User: How can a binder cover a site where greasy side chains and exposed backbone lie among charges of both signs? The target is a DUF1795 domain-containing protein.

Target sequence: MNLLYDENTEGCLQKPVLTQEIKLVDGLLTARIPVLLKEMSDNGKEAYYPYEDRPEMIFADDTGECQMTFQMIDKKLGPDETGIAAEAVREYISSIYPRNELSPVHRYDKGKFQCGWFTMELEEAGESSQHVKAVLSVHNRMLLVTATFPEQDRLKWEALLKYFFDTLEETA

Starting minibinder: MNVEKVKEVLKKKGVPFLDVILLEEDDEFIVVILIQGEDDFPEPRINKKTKEMKSSLSELKGSTKVNLKELIEVIKELL

Advisor: It has to bury nonpolar surface while leaving polar groups with partners or water. Every structure and outcome here is a computational prediction, not a measurement. Each candidate alters the binder's best version so far, called the reference.

User: Do Leu22 to Gln and Glu59 to Lys undermine what the starting design does well?

Advisor: Yes, severely, in the prediction. Binder Leu22 makes a backbone hydrogen bond with target Leu18, and Glu59 pairs with target Lys110. The candidate has no reliable placement; charge reversal may contribute, but neither change is isolated.

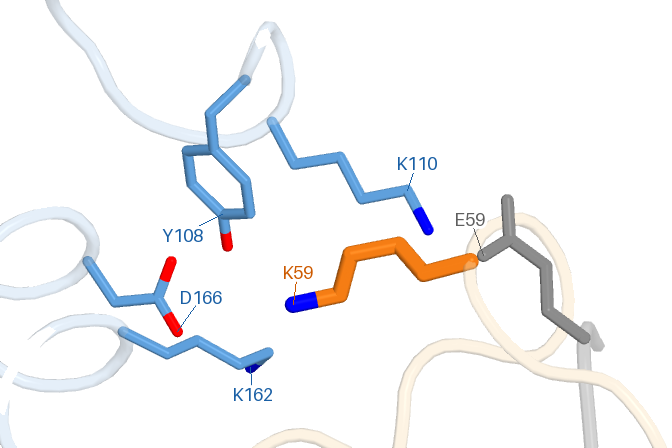
Glu59 to Lys overlaid on the reference pose, with the old side chain gray, the new orange, and target residues including Lys110 blue. Only one of the repeated predictions is pictured each time, with dashes for its possible hydrogen bonds; the text counts only contacts that most of the models share.

User: Would Ile21 to Phe, Leu23 to Val and Glu59 to Arg make a stronger or weaker candidate?

Advisor: Much weaker, it is predicted. On the binder's first strand, Ile21 contacts target Leu18 and Lys156, while Leu23 meets target Thr19 and Tyr163. Reshaping both may spoil the fit, though no dependable complex shows how.

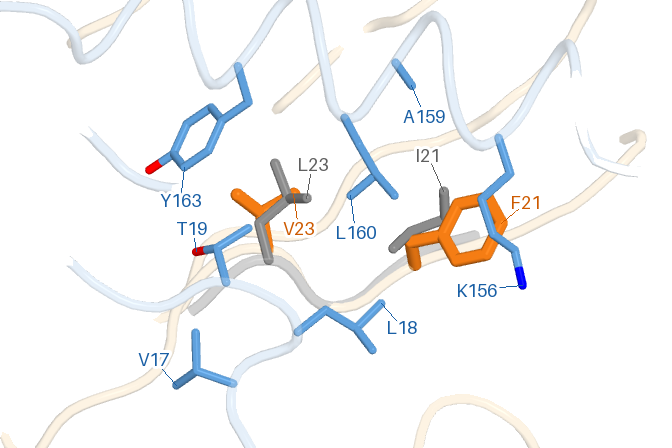
Ile21 to Phe and Leu23 to Val, overlaid near target Leu18 and Tyr163.

User: Is Glu25 to Arg with Glu59 to Leu better, worse or the same?

Advisor: Far worse, as modelled, with no settled position. Binder Glu25 only grazes target Val17. Leucine cannot keep the salt bridge to target Lys110, which may matter.

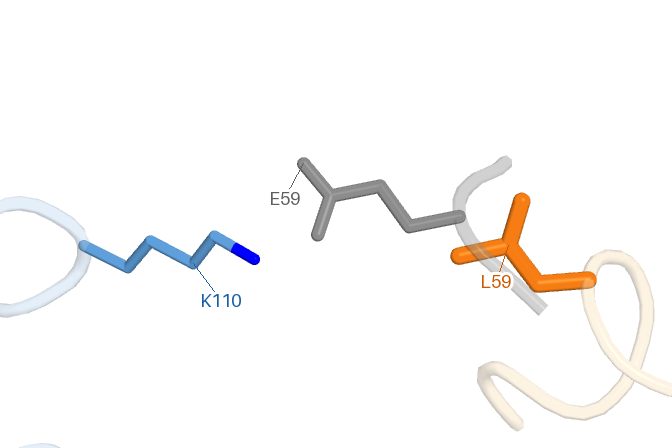
Glu59 to Leu, overlaid near target Lys110.

User: Would Glu25 to Arg, Val31 to Ile and Ile35 to Thr hurt the binder's grip?

Advisor: Yes, predicted binding weakens sharply. The binder's second strand rests Val31 on target Tyr163 and Ile35 on target Ala159. Polar threonine may suit that patch poorly, but the new contacts are uncertain.

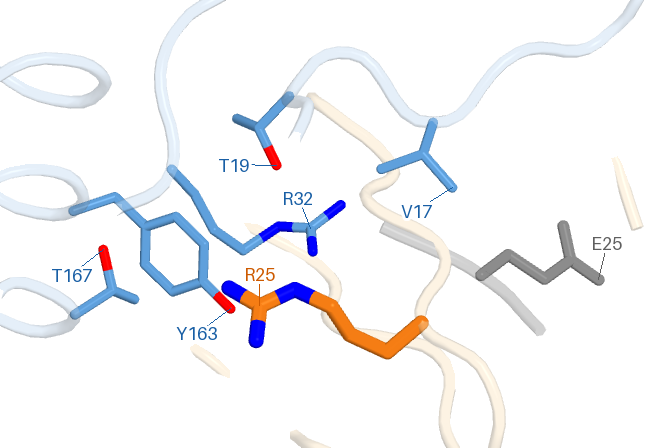
Glu25 to Arg, overlaid near target Val17 and Arg32.

User: Do Ile33 to Met and Ile35 to Leu undermine the reference?

Advisor: No, they are predicted to build on it, and both carry forward. Both second-strand isoleucines touch target Ala159; Met33 keeps that contact, while Leu35 shifts to target Leu155. Binder Phe41 gains target Leu155 and Glu158, although binder Leu23 loses its backbone-to-backbone hydrogen bond with target Thr19. Removing branches next to the backbone may let the strand settle against the target helix.

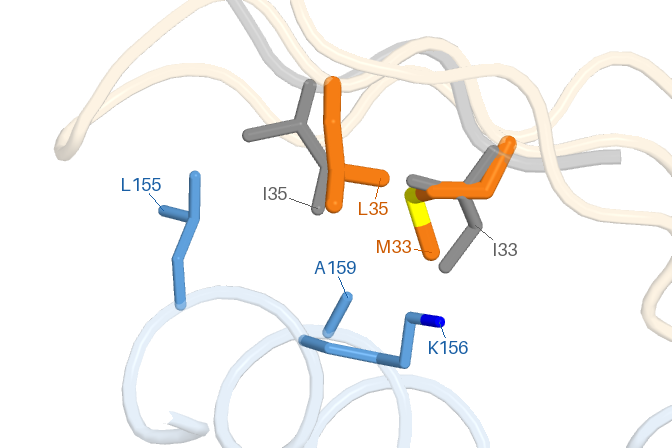
Ile33 to Met and Ile35 to Leu beside target Leu155 and Ala159.

User: Would Leu22 to Met with Val31 to Leu be stronger or weaker?

Advisor: Much weaker, the prediction suggests. In the reference, Leu22 lies against target Val17 and Val31 against target Tyr163. Both stay nonpolar, so shape may matter, but the candidate cannot be placed reliably.

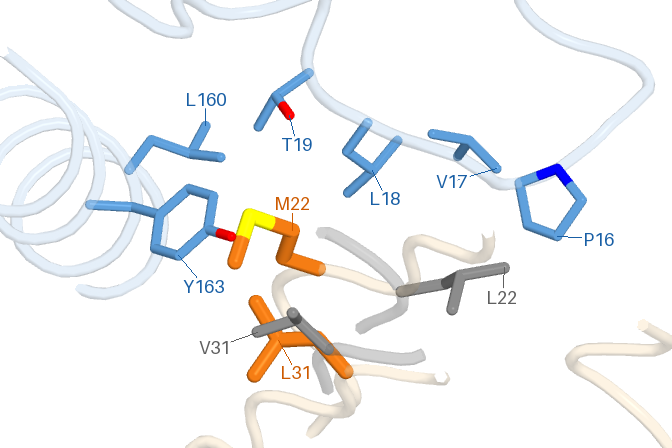
Leu22 to Met and Val31 to Leu, overlaid near target Val17 and Tyr163.

User: Is binder Leu18 to Asn better, worse or the same?

Advisor: About the same, as computed, so it is not kept. Either side chain touches target Leu155 from the first strand. Added contacts elsewhere, including binder Ile21 with target Leu160, bring no clear benefit.

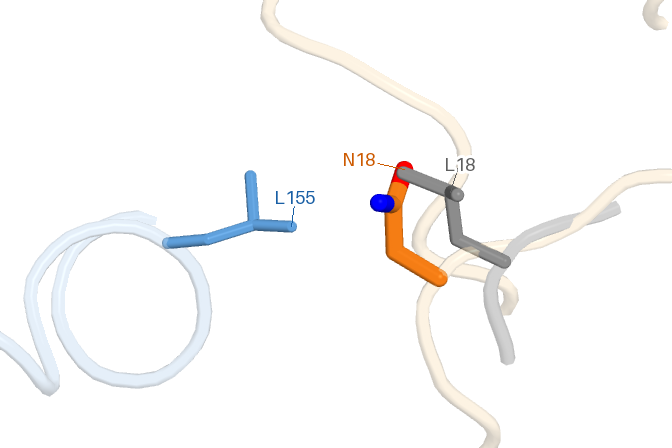
Binder Leu18 to Asn beside target Leu155.

User: Would Ile21 to Leu hurt the grip?

Advisor: No, it is expected to improve it, and Leu21 joins the reference. It still contacts target Leu18 and Lys156, while binder Leu35 gains target Ala159 and binder Glu43 gains target Asp166. Moving the branch outward plausibly eases packing across the interface.

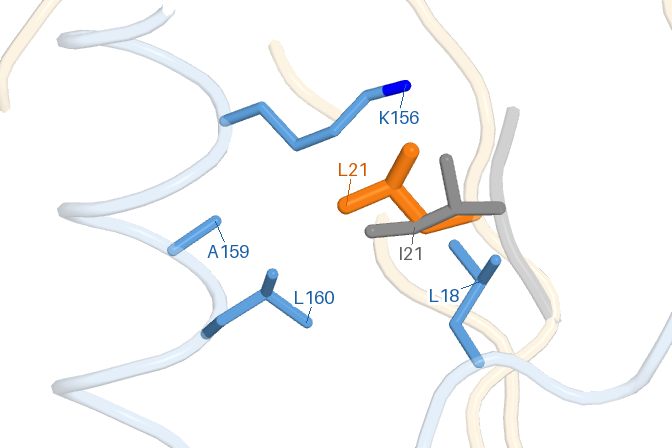
Ile21 to Leu beside target Leu18 and Lys156.

User: Does Glu25 to Ile undermine the reference?

Advisor: Yes, badly: no convincing complex is predicted. This first-strand glutamate merely brushes target Val17, so its contacts do not explain the loss.

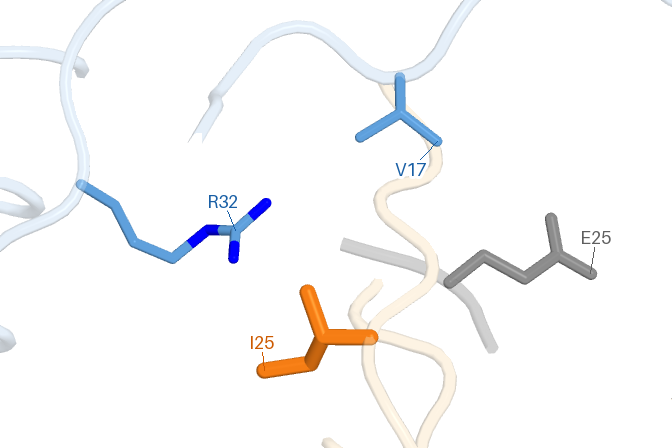
Glu25 to Ile, overlaid near target Val17 and Arg32.

User: Would Glu24 to Gln, Glu25 to Met and Leu35 to Phe be stronger or weaker?

Advisor: Far weaker in the prediction, with uncertain placement. Binder Glu24 forms a salt bridge with target Arg32 and a hydrogen bond with target Tyr163. Glutamine lacks the charge, and phenylalanine might crowd target Leu155 and Ala159, but any of the changes could be responsible.

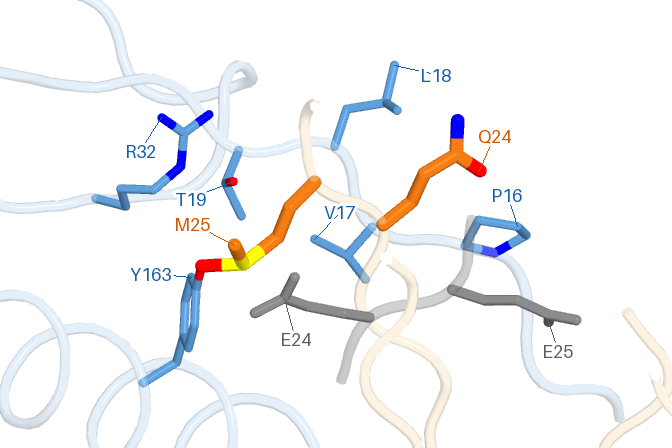
Glu24 to Gln and Glu25 to Met near target Val17, Arg32 and Tyr163.

User: Are Leu23 to Ser, Leu35 to Met and Glu43 to Val better, worse or the same?

Advisor: Much worse, as modelled. Serine offers less surface than Leu23 for target Tyr163, and valine cannot replace the binder loop's salt bridge from Glu43 to target Lys162. Without a trustworthy pose, these explanations remain inferences.

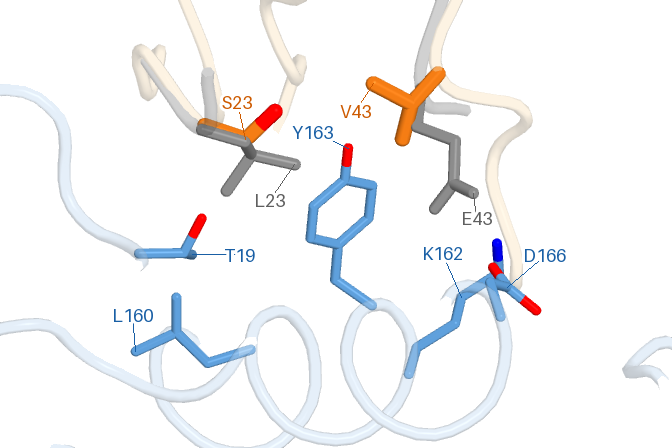
Leu23 to Ser and Glu43 to Val, overlaid near target Lys162 and Tyr163.

User: Would binder Leu18 to Asn, Asp39 to Asn and Thr64 to Leu hurt the grip?

Advisor: No, predicted binding improves, and all three carry forward. Asn18 retains the contact with target Leu155. Binder positions 39, in a loop, and 64, in the second helix, make no steady target contact before or after. The contacts do not explain the gain, though Asn18's earlier neutral showing suggests the other changes contribute.

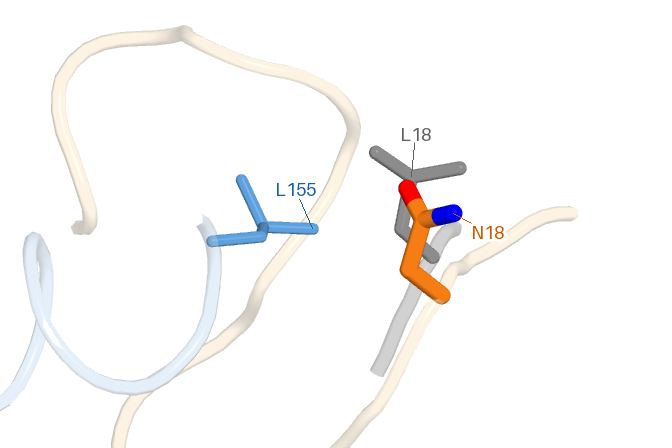
Binder Leu18 to Asn next to target Leu155.

User: Do Glu24 to Trp, Val31 to Trp and Asp40 to Gln undermine this reference?

Advisor: Yes, greatly, and the predicted placement becomes unreliable. Binder Glu24 and Val31 both touch target Tyr163, while loop residue Asp40 only skims target Lys162. Two tryptophans may overcrowd the tyrosine, besides forfeiting the salt bridge to target Arg32.

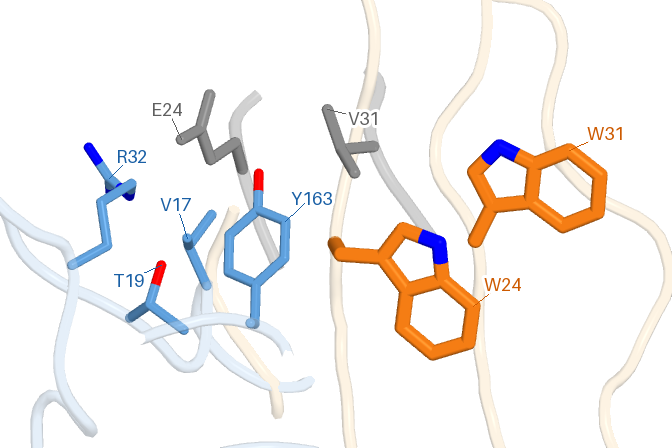
Glu24 to Trp and Val31 to Trp, overlaid near target Arg32 and Tyr163.

User: Would Leu23 to Ile with Glu25 to Pro be stronger or weaker?

Advisor: Much weaker by prediction, without a clear binding arrangement. Binder Leu23 hydrogen-bonds through its backbone to target Thr19. A nearby proline could distort that strand, and isoleucine could disturb packing against target Tyr163.

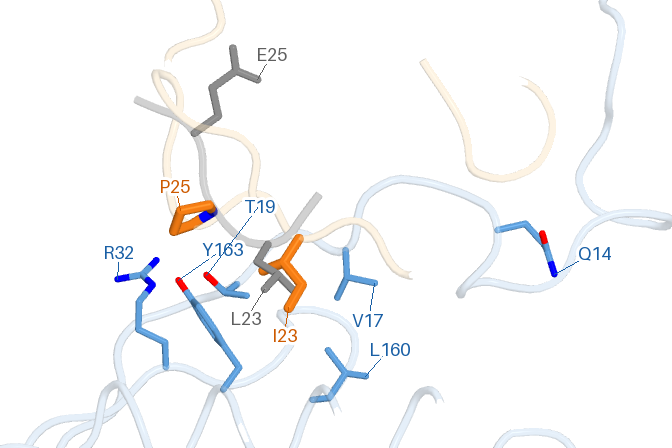
Leu23 to Ile and Glu25 to Pro near target Val17, Thr19 and Tyr163.

User: Is Lys7 to Glu with Glu43 to Arg better, worse or the same?

Advisor: Far worse, as computed. Binder Glu43 pairs with target Lys162 but sits near the like charge of target Asp166; Arg43 pairs with Asp166 instead, still touching target Tyr163. Glu7, in the binder's first helix, grazes target Lys15, which gains a salt bridge to binder Asp19. The lost pairing may outweigh the new ones, but the changes are not separated.

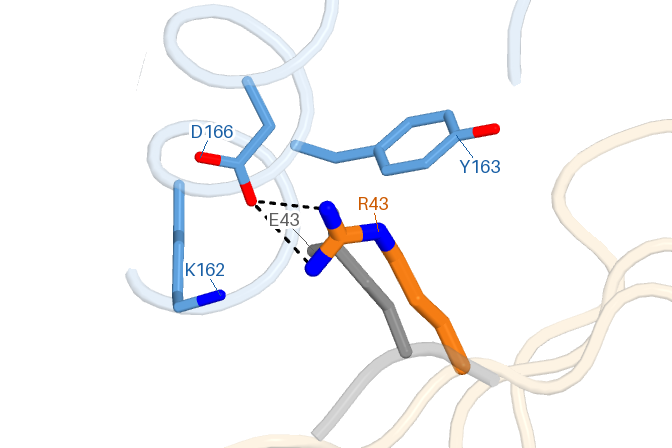
Glu43 to Arg beside target Lys162, Tyr163 and Asp166.

User: Would Glu38 to Tyr, Phe41 to Leu and Arg45 to Phe hurt the grip?

Advisor: Yes, expected binding falls steeply. In the binder's loop, Glu38 pairs with target Arg154, and Phe41 covers target Leu155, Glu158, Ala159 and Lys162. Third-strand Arg45 hardly reaches target Tyr163. Losing the salt bridge and the Phe41 ring may explain why no firm pose emerges.

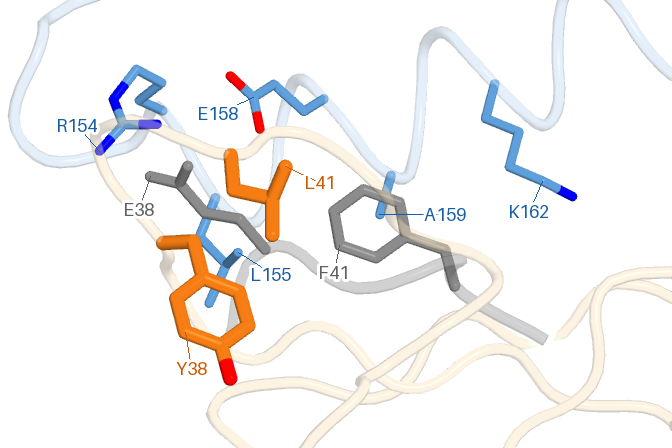
Glu38 to Tyr and Phe41 to Leu, overlaid near target Arg154 and Ala159.

User: Do Met1 to Ser, Glu24 to Gln and Phe41 to Tyr undermine the reference?

Advisor: Yes, heavily, leaving the modelled complex uncertain. Binder Met1 scarcely meets target Gln14. Likelier causes are losing the charge facing target Arg32 or adding a hydroxyl against the target helix.

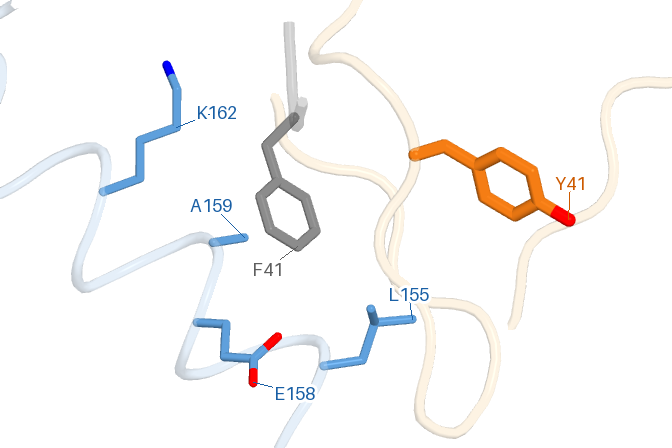
Phe41 to Tyr, overlaid near target Leu155, Glu158, Ala159 and Lys162.

User: Which design comes out best?

Advisor: The one carrying Leu18 to Asn, Ile21 to Leu, Ile33 to Met, Ile35 to Leu, Asp39 to Asn and Thr64 to Leu. It is predicted to be far better than the start, with a confidently modelled interface.

Final sequence: MNVEKVKEVLKKKGVPFNDVLLLEEDDEFIVVMLLQGENDFPEPRINKKTKEMKSSLSELKGSLKVNLKELIEVIKELL

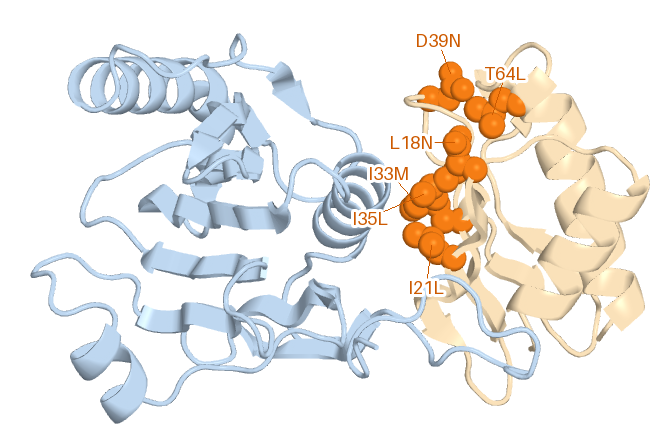
The final complex, with the target pale blue, the binder pale orange and changed side chains as orange spheres.

User: What does this target want from a binder?

Advisor: The predictions favor a strand whose backbone at binder positions 22 and 23 hydrogen-bonds to target Leu18 and Thr19, flanked by well-fitted nonpolar side chains. Binder Leu21 meets target Leu18 and Lys156; binder Leu23, Val31 and Met33 gather around target Tyr163; binder Leu35 and aromatic Phe41 cover target Leu155 and Ala159. Around them, binder Glu24, Glu38 and Glu43 pair with target Arg32, Arg154 and Lys162, respectively.

The predictions also favor keeping binder Glu25, despite its faint contact. They disfavor removing those other acids or binder Glu59, enlarging Val31, and replacing Leu22, Leu23 or Phe41, although these warnings come from combined changes that leave individual blame uncertain.